# Tuning an antibody Fv against a chorismate mutase domain

The target is a chorismate mutase domain-containing protein from unclassified Candidatus Peregrinibacteria, and the sequence may cover just one domain. The binding site spans charge-rich helices, a connecting loop and the end of the chain.

Target sequence: MMIDDLRGQIDVLDKKILSLLKERFVIAQQIGDLKKGNDLPVVDEDREALILKKLAEVSIKEGLNPDFVCSVYELIFKESRRLQC

Starting Fv: VH: DVQLQESGPSLVKPSQTLSLTCSVTGDSNIYGRRSWIRKFPGNRLEYMGYVAVGGFTDYNPSLKSRISITRDTSKNQYYLDLNSVTTEDTATYYCANFSFDYWGQGTLVTVSA VL: DIVLTQSPATLSVTPGNSVSLSCRASQSVRADLHWYQQKSHESPRLLIKAAKTRESGIPSRFSGSGSGTDFTLSINSVETEDFGMYFCQQRLSDPLTFGGGTKLEIK

Backbone model:
Amino acid sequence: MMIDDLRGQIDVLDKKILSLLKERFVIAQQIGDLKKGNDLPVVDEDREALILKKLAEVSIKEGLNPDFVCSVYELIFKESRRLQC
Amino acid sequence: DVQLQESGPSLVKPSQTLSLTCSVTGDSNIYGRRSWIRKFPGNRLEYMGYVAVGGFTDYNPSLKSRISITRDTSKNQYYLDLNSVTTEDTATYYCANFSFDYWGQGTLVTVSA
Amino acid sequence: DIVLTQSPATLSVTPGNSVSLSCRASQSVRADLHWYQQKSHESPRLLIKAAKTRESGIPSRFSGSGSGTDFTLSINSVETEDFGMYFCQQRLSDPLTFGGGTKLEIK
Repeated sequence: MMIDDLRGQIDVLDKKILSLLKERFVIAQQIGDLKKGNDLPVVDEDREALILKKLAEVSIKEGLNPDFVCSVYELIFKESRRLQC
Repeated sequence: DVQLQESGPSLVKPSQTLSLTCSVTGDSNIYGRRSWIRKFPGNRLEYMGYVAVGGFTDYNPSLKSRISITRDTSKNQYYLDLNSVTTEDTATYYCANFSFDYWGQGTLVTVSA
Repeated sequence: DIVLTQSPATLSVTPGNSVSLSCRASQSVRADLHWYQQKSHESPRLLIKAAKTRESGIPSRFSGSGSGTDFTLSINSVETEDFGMYFCQQRLSDPLTFGGGTKLEIK
């Protein structure tokens, strides 16, 4: 198997990652619309901390670096909060 | 029962680095964000920033590149370094979890020649 | 930065009377506003989160109202233990910011 074949597989996976991220942001916006309609706060720090804990536990089980995964989700949370404003 | 405790010097000279430690007990969620806040003379509170597990940080832009917040998850401690201090950095420094429902007792740091 | 303006700066009250403390934001913070109490020589204490939700252990005489830019902390029948500083804080926009505080003191 050549390096170019593996790079092609990565390109396919990158498209899937972007698609899933888009789907997640669409749901975040829908949550934001409900929060706005009910005059609820945008930010829920306790929920974000709970999500990070669960993601770290899943990361360990899947052989991923939990510190890396949590850092990626810090950025996802910042964008999700921006979209809900 | 979460408890936070600040420790470090109470007097720092201008141009030096202010370094503080926060020790955390009773918190089973090590993936929680750890923050620093300060209160100036005259009762003005300023959010300084946080550090998350894995080293992700988010700082108040007013502190620019002077601030560094780090953590040692194995010791359940996190740290504040504030470089190039002036007398305007004299304040009571607090550590708190990011939701600010648990605060340390605060430590007064005076910056004086 | 979002500026939070608290008024009045000082509020003198006789115990038993009710008071309202104001916090106004320079732009909408939606419902992402918290209230803290700080008594002399103590750390801040979270009273109200998300404009209206009383934190566990906070007496029912404390209540919060408002959304967007105008917020009120109300204390019904002030008790002697309530005297001290009160701060609002917005948590919607980075950096997180606090108001300048209202000092509640005995008349």

All structures and binding outcomes here are computed predictions, with nothing measured in the laboratory. Binder residues are marked VH or VL and numbered sequentially along each chain; unmarked residues belong to the target. Each candidate adds swaps to the parent, the best design up to that point.

## 1. VH 31 and VH 98

If we put phenylalanine in place of VH Tyr31 and tyrosine in place of VH Phe98, do we lose predicted affinity?

Result: No, we gain it, and this candidate becomes the parent. In CDR-H1, VH Phe31 rests against Leu52, Lys53 and Ala56 as the tyrosine did, so this largely nonpolar patch seems not to need the hydroxyl. In CDR-H3, VH Tyr98 keeps the contact with Glu45, in polar surroundings that may suit a hydroxyl. Neither swap can be credited alone.

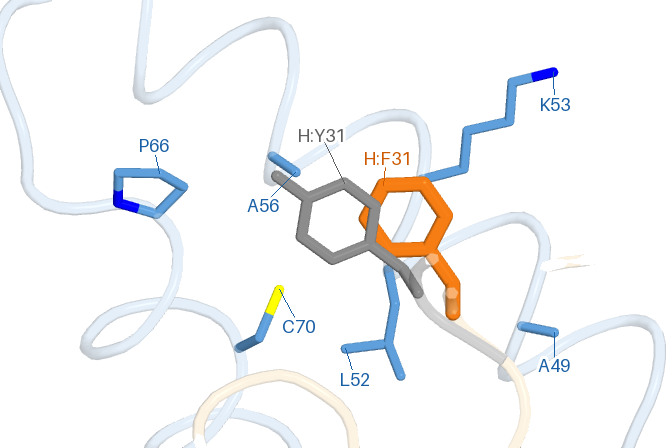
Phenylalanine in place of VH Tyr31 near Leu52, Lys53 and Ala56, with the old side chain gray, the new one orange and target residues blue. Here and below, any dashes link polar atoms that lie close in one sampled model; the text follows the consensus of the predictions, so the two can differ.

## 2. VH 34 and VH 53

What do tryptophan in place of VH Arg34 and glutamine in place of VH Val53 do to predicted binding?

Result: They leave it about unchanged, and the parent stays. VH 34 has no lasting contact with the target in either form. In CDR-H2, VH Gln53 gives up the valine's contact with Cys70. VH Phe31 now reaches Cys70 and framework VH Arg71 pairs with Asp67, which may compensate.

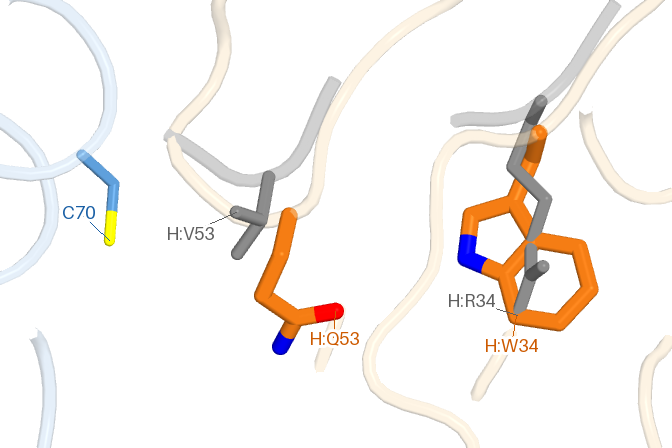
Glutamine in place of VH Val53 and tryptophan in place of VH Arg34, with Cys70.

## 3. VH 31 and VH 56

Are glycine in place of VH Phe31 and serine in place of VH Phe56 predicted to strengthen or weaken binding?

Result: To weaken it, so both are dropped. VH Gly31 leaves Leu52, Lys53 and Ala56. The ring of VH Phe56, in CDR-H2, covers Ser71, Glu74, Leu75 and Lys78, whereas serine only grazes Glu74. Lost nonpolar surface is the likely cost.

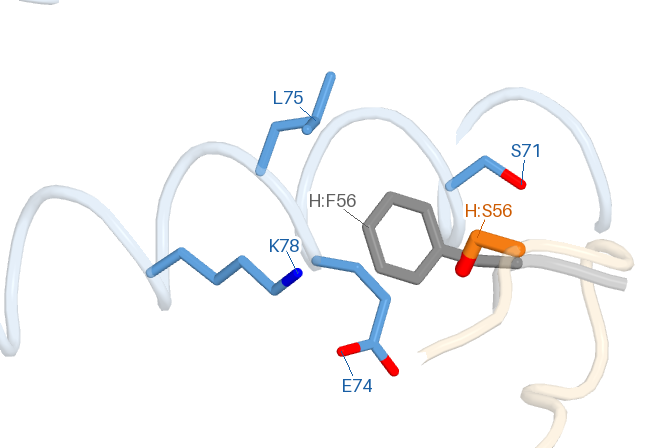
Serine in place of VH Phe56, with Ser71, Glu74, Leu75 and Lys78.

## 4. VH 32 and VH 33

How does a candidate with arginine in place of VH Gly32 and glutamate in place of VH Arg33 stack up against the parent?

Result: Far behind on predicted binding, and it is discarded. No reliable pose emerges, so its contacts are unknown. In the parent, VH Arg33 of CDR-H1 forms salt bridges with Glu48 and Glu74, which would probably repel a glutamate. Arginine at the non-contacting VH 32 could also distort the loop.

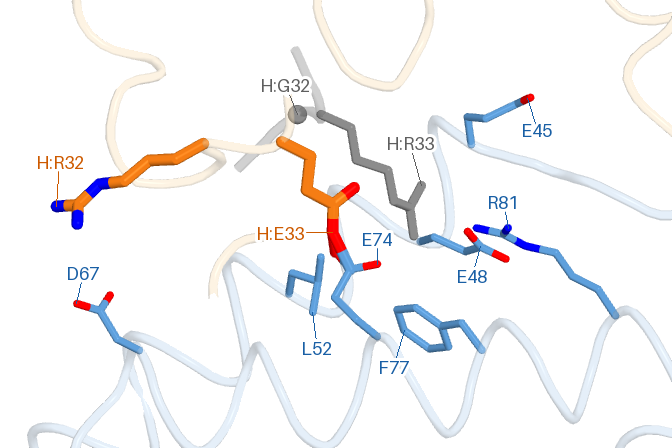
Glutamate in place of VH Arg33 and arginine in place of VH Gly32, with Glu48, Glu74 and Arg81.

## 5. VH 52 and VL 96

With glycine in place of VH Ala52 and proline in place of VL Leu96, do we lose predicted affinity?

Result: No, it rises, giving a new parent. VH Gly52 only brushes Glu74, which the alanine lay against, and VL 96 in CDR-L3 stays off the target. VH Tyr50 settles against Glu74, and VH Arg33 and VH Val53 reach Leu52, while VH Phe31 leaves its patch. A subtle reseating of the loops may explain the gain.

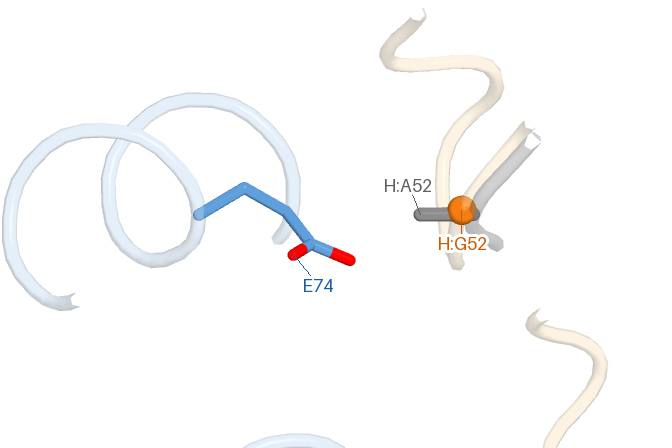
Glycine in place of VH Ala52, with Glu74.

## 6. VH 56 and VL 30

What is the predicted effect on binding of leucine in place of VH Phe56 and tyrosine in place of VL Arg30?

Result: They impair it, and the parent stands. VH Leu56 keeps Ser71 and Leu75 but misses Glu74 and Lys78, and VH Tyr50 also loses Glu74. In CDR-L1, VL Tyr30 keeps Lys36 and Val42 and adds Cys85, but lacks the arginine's hydrogen bond to the Gln84 backbone. Either swap could be responsible.

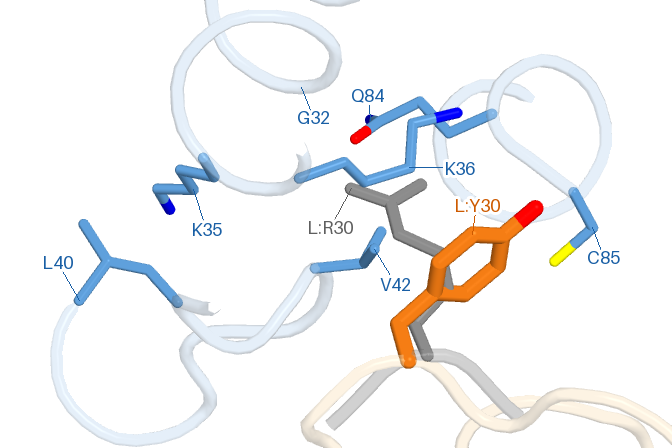
Tyrosine in place of VL Arg30, with Lys36, Val42, Gln84 and Cys85.

## 7. VL 32 and VL 94

Are leucine in place of VL Asp32 and methionine in place of VL Asp94 expected to strengthen or weaken binding?

Result: They are expected to weaken it greatly, and neither is kept. In CDR-L1, VL Leu32 still touches Pro41 and Val42, but cannot make the aspartate's hydrogen bonds to the backbone of Val42 and Val43. In CDR-L3, VL Met94 forfeits the salt bridge to Lys78. The target loop has nonpolar side chains, yet its backbone apparently wants a polar partner.

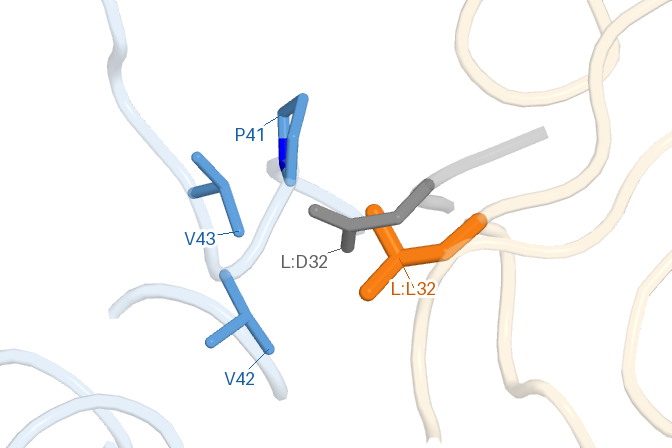
Leucine in place of VL Asp32, with Pro41, Val42 and Val43.

## 8. VH 99, VL 92 and VL 94

How does the parent compare with a candidate carrying histidine in place of VH Ser99, tyrosine in place of VL Leu92 and glutamine in place of VL Asp94?

Result: The candidate trails far behind on predicted binding and is dropped. VH His99 still meets Glu45, and VL Tyr92 still meets Val42 and Cys85. Neutral VL Gln94 loses the salt bridge to Lys78. That is the clearest suspect, though the larger rings may also crowd the interface.

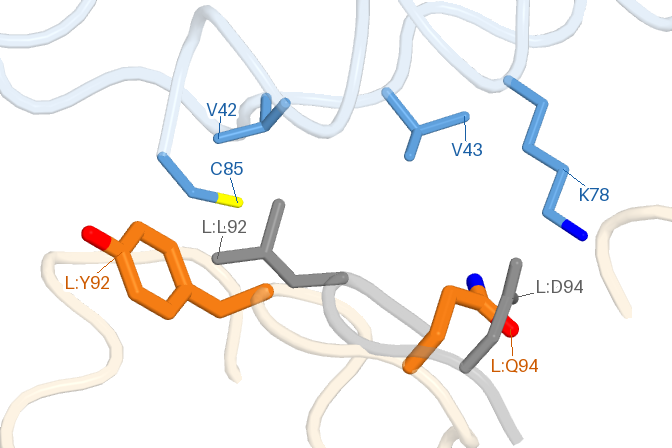
Tyrosine in place of VL Leu92 and glutamine in place of VL Asp94, with Val42, Lys78 and Cys85.

## 9. VH 34, VH 53 and VH 100

If we combine tryptophan in place of VH Arg34, glutamine in place of VH Val53 and methionine in place of VH Phe100, does predicted affinity fall?

Result: No, it improves, and all three swaps pass into the new parent. VH Gln53 keeps Cys70 but loses the Leu52 contact and a backbone hydrogen bond to Glu74. VH 34 and VH 100 stay off the target, so contacts do not explain the gain. The first two swaps were neutral in candidate 2, but the parent differed, so methionine cannot take sole credit.

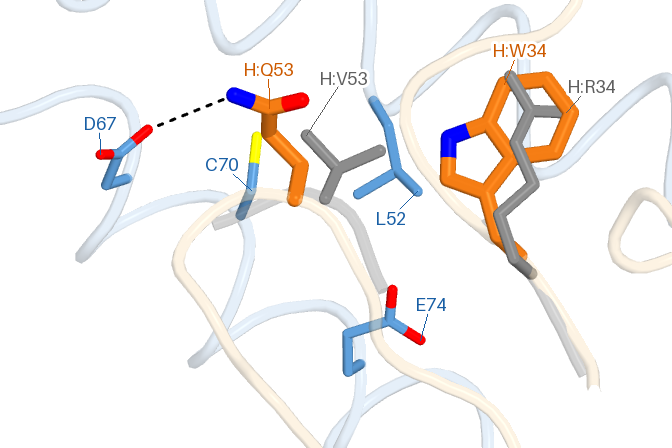
Glutamine in place of VH Val53 and tryptophan in place of VH Arg34, with Leu52, Cys70 and Glu74.

## 10. VH 56 and VL 92

What do isoleucine in place of VH Phe56 and methionine in place of VL Leu92 do to modelled binding?

Result: They impair it severely and are left behind. VL Met92 preserves the contacts with Val42 and Cys85, but VH Ile56 retains only Glu74 and Leu75. The salt bridges from VH Arg33 to Glu74 and VL Asp94 to Lys78 also disappear. A broad, flat ring may help organize this region in a way a branched chain cannot.

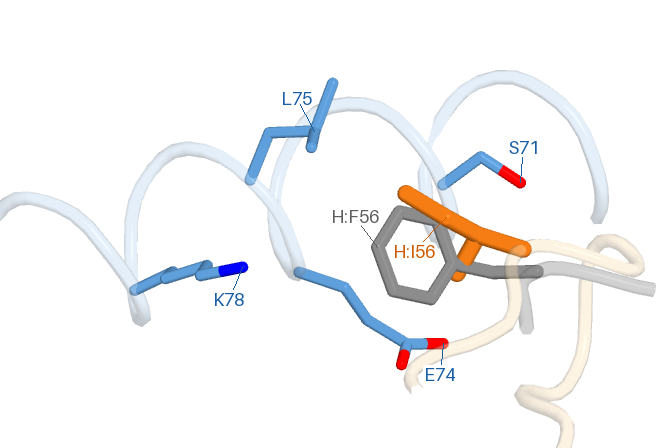
Isoleucine in place of VH Phe56, with Ser71, Glu74, Leu75 and Lys78.

## 11. VH 58 and VL 49

Are glutamine in place of VH Asp58 and glutamate in place of VL Lys49 predicted to strengthen or weaken binding?

Result: To weaken it, so the parent remains. In CDR-H2, VH Gln58 touches Lys78 and hydrogen-bonds to it, where aspartate made a salt bridge. Framework VL Lys49 pairs with Asp46, whereas glutamate loses that pairing and sits near the like-charged Glu45. Both swaps plausibly worsen the charge match.

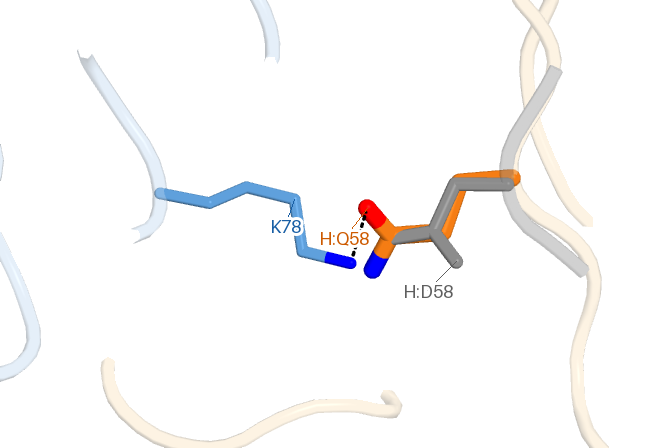
Glutamine in place of VH Asp58, with Lys78.

## 12. VH 56 and VL 30

Where does a candidate with arginine in place of VH Phe56 and glutamate in place of VL Arg30 stand against the parent?

Result: Far below it on predicted binding, and it is set aside. Its pose is too uncertain to read. Arginine would bring positive charge to the ring's seat beside Leu75 and Lys78, and glutamate could not donate the hydrogen bond to the Gln84 backbone. Both explanations are conjecture.

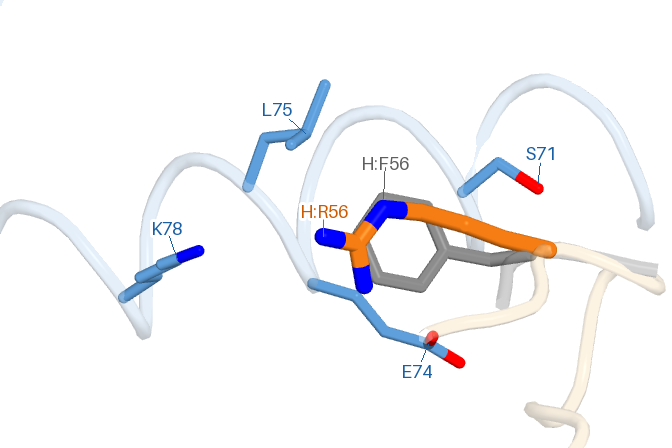
Arginine in place of VH Phe56, with Ser71, Glu74, Leu75 and Lys78.

## 13. VH 50 and VL 94

Do we lose predicted affinity with asparagine in place of VH Tyr50 and isoleucine in place of VL Asp94?

Result: Yes, it falls sharply, and neither swap stays. VH Tyr50 of CDR-H2 leans on Glu74 and hydrogen-bonds to it, but asparagine seems too short to reach. VL Ile94 drops the salt bridge to Lys78, and VH Phe56 slips off Glu74 and Lys78. The hold on this helix appears to loosen as a whole.

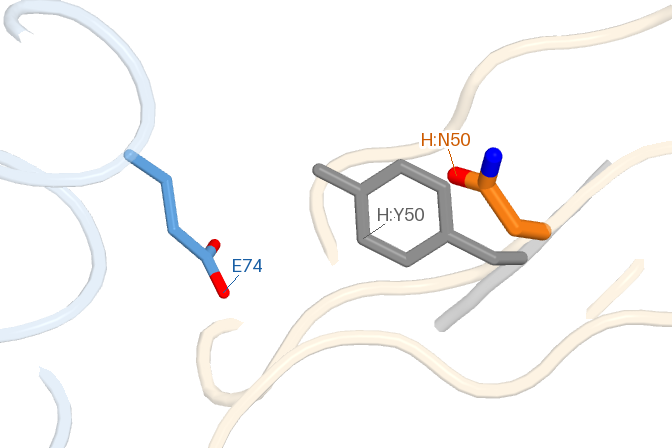
Asparagine in place of VH Tyr50, with Glu74.

## 14. VH 58 and VL 91

How do glutamate in place of VH Asp58 and tryptophan in place of VL Arg91 affect predicted binding?

Result: They impair it and are not adopted. VH Glu58 preserves the salt bridge to Lys78, although VH Phe56 loses touch with that lysine. In CDR-L3, VL Trp91 gives up the arginine's salt bridge to Glu45 and merely skims Val43 and Arg81. VL Lys49 switches from Asp46 to Glu45. The missing positive charge is a plausible cause.

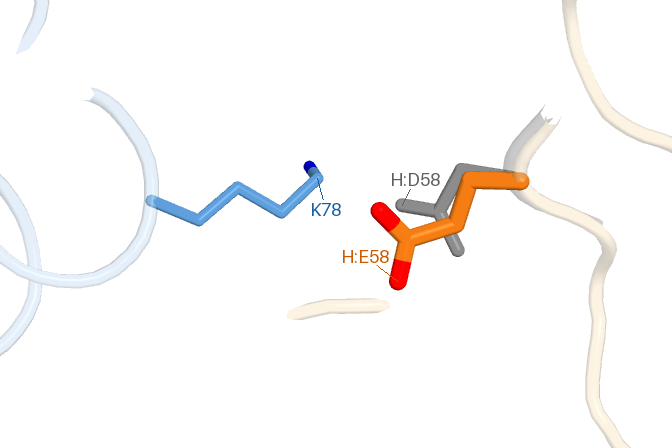
Glutamate in place of VH Asp58, with Lys78.

## 15. VH 31 and VH 33

Are tyrosine in place of VH Phe31 and phenylalanine in place of VH Arg33 expected to strengthen or weaken binding?

Result: A large weakening is expected, so the parent is retained. VH Phe31, back on Leu52, Lys53 and Ala56 in this parent, becomes a tyrosine touching only Lys53. VH Phe33 contacts Leu52 and Glu74 but cannot form salt bridges with Glu48 and Glu74, and VH Tyr50 loses Glu74. Since the starting design accommodates VH Tyr31, the lost arginine is the likelier cause.

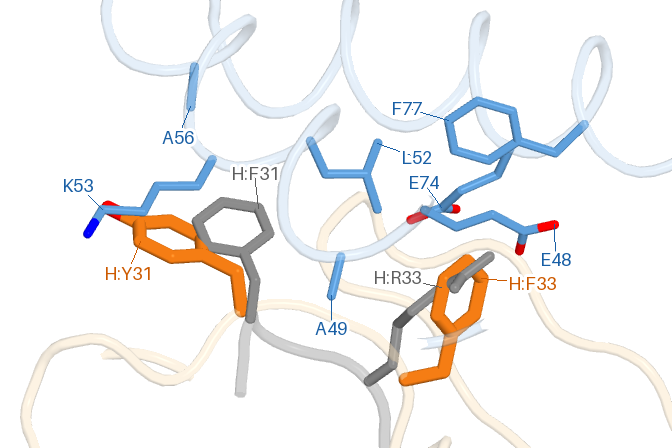
Phenylalanine in place of VH Arg33 and tyrosine in place of VH Phe31, with Glu48, Leu52, Lys53 and Glu74.

## 16. VL 32 and VL 49

How does a candidate with isoleucine in place of VL Asp32 and phenylalanine in place of VL Lys49 fare against the parent?

Result: It lags far behind on predicted binding and is discarded. The prediction settles on no trustworthy pose. These nonpolar side chains could supply neither the hydrogen bonds to the Val42 and Val43 backbone nor the salt bridge to Asp46, which may account for the drop.

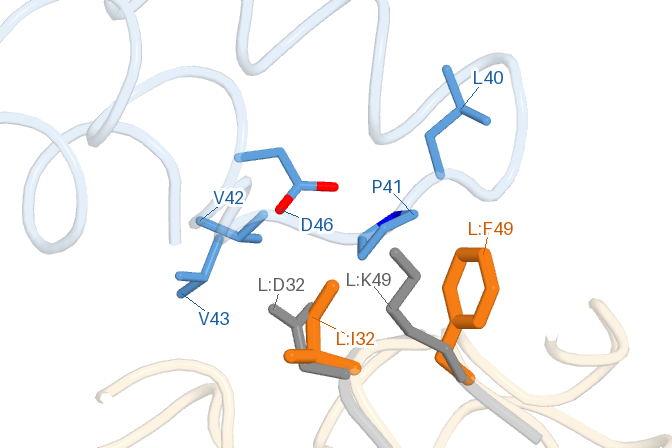
Isoleucine in place of VL Asp32 and phenylalanine in place of VL Lys49, overlaid on the parent's pose, with Val42, Val43 and Asp46.

## 17. VH 29, VH 50 and VL 32

If we put glutamine in place of VH Asn29, lysine in place of VH Tyr50 and tryptophan in place of VL Asp32, do we lose predicted affinity?

Result: Yes, a great deal, and the parent holds. VH Gln29 loses a faint contact with Lys53. VH Lys50 leaves Glu74 and lies near the like-charged Arg81. VL Trp32 touches Val42, Val43 and Arg81 without the aspartate's backbone hydrogen bonds. Added bulk seems a poor substitute for well-placed polar groups.

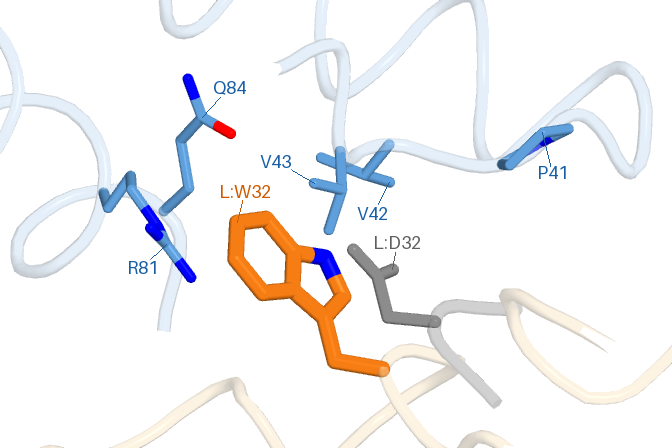
Tryptophan in place of VL Asp32, with Val42, Val43 and Arg81.

## 18. VH 53 and VL 94

What do proline in place of VH Gln53 and glycine in place of VL Asp94 do to predicted binding?

Result: They impair it, and the parent is unchanged. VH Pro53 keeps Cys70 and adds Leu52. VL Gly94 loses the salt bridge to Lys78, and VH Phe56 loses that lysine too, as with every replacement of VL Asp94. The aspartate may hold Lys78 against the ring.

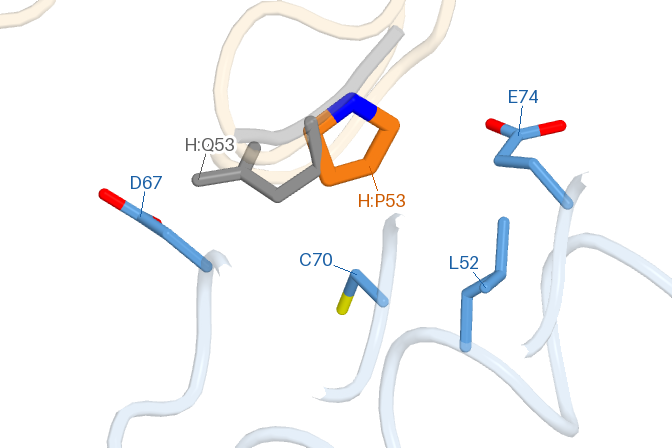
Proline in place of VH Gln53, with Leu52 and Cys70.

## The best design

Candidate 9 is the best overall, with a confidently modelled interface and far better predicted binding than the start. It carries VH Phe31, VH Trp34, VH Gly52, VH Gln53, VH Tyr98, VH Met100 and VL Pro96.

Final Fv: VH: DVQLQESGPSLVKPSQTLSLTCSVTGDSNIFGRWSWIRKFPGNRLEYMGYVGQGGFTDYNPSLKSRISITRDTSKNQYYLDLNSVTTEDTATYYCANYSMDYWGQGTLVTVSA VL: DIVLTQSPATLSVTPGNSVSLSCRASQSVRADLHWYQQKSHESPRLLIKAAKTRESGIPSRFSGSGSGTDFTLSINSVETEDFGMYFCQQRLSDPPTFGGGTKLEIK

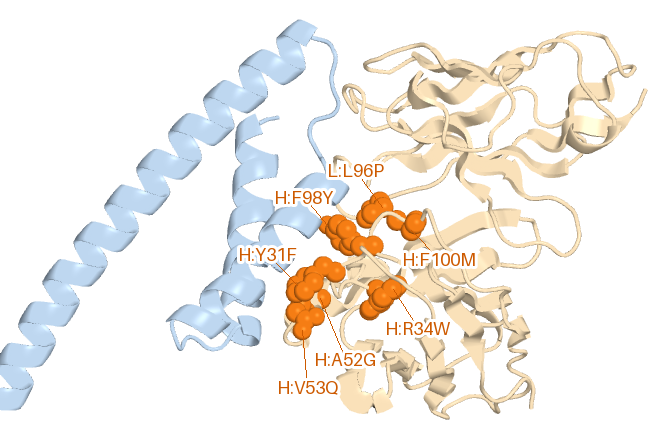
The whole final complex, with the target pale blue, the binder pale orange and side chains that differ from the start as orange spheres.

## What this target wants

Because swaps always come in groups, these preferences are inferences. The predictions favor matched charges: VH Arg33 for Glu48 and Glu74, VL Arg91 for Glu45, VL Lys49 for Asp46, and VH Asp58 and VL Asp94 for Lys78. They also favor hydrogen bonds from VH Tyr50 to Glu74, from VL Asp32 to the Val42 and Val43 backbone, and from VL Arg30 to the Gln84 backbone.

An aromatic ring is preferred at VH 56, over Leu75 and Lys78. Rings also suit VH 31, beside Leu52 and Ala56, and VH 98, where the final tyrosine touches Glu45 and hydrogen-bonds to Arg81. Leucine serves at VL 92, against Val42 and Cys85.

The predicted gains come from modest swaps and from positions at or behind the edge of the interface. The predictions disfavor reversing or removing the paired charges, replacing the ring at VH 56, and putting hydrophobic bulk where VL Asp32 meets the target's backbone.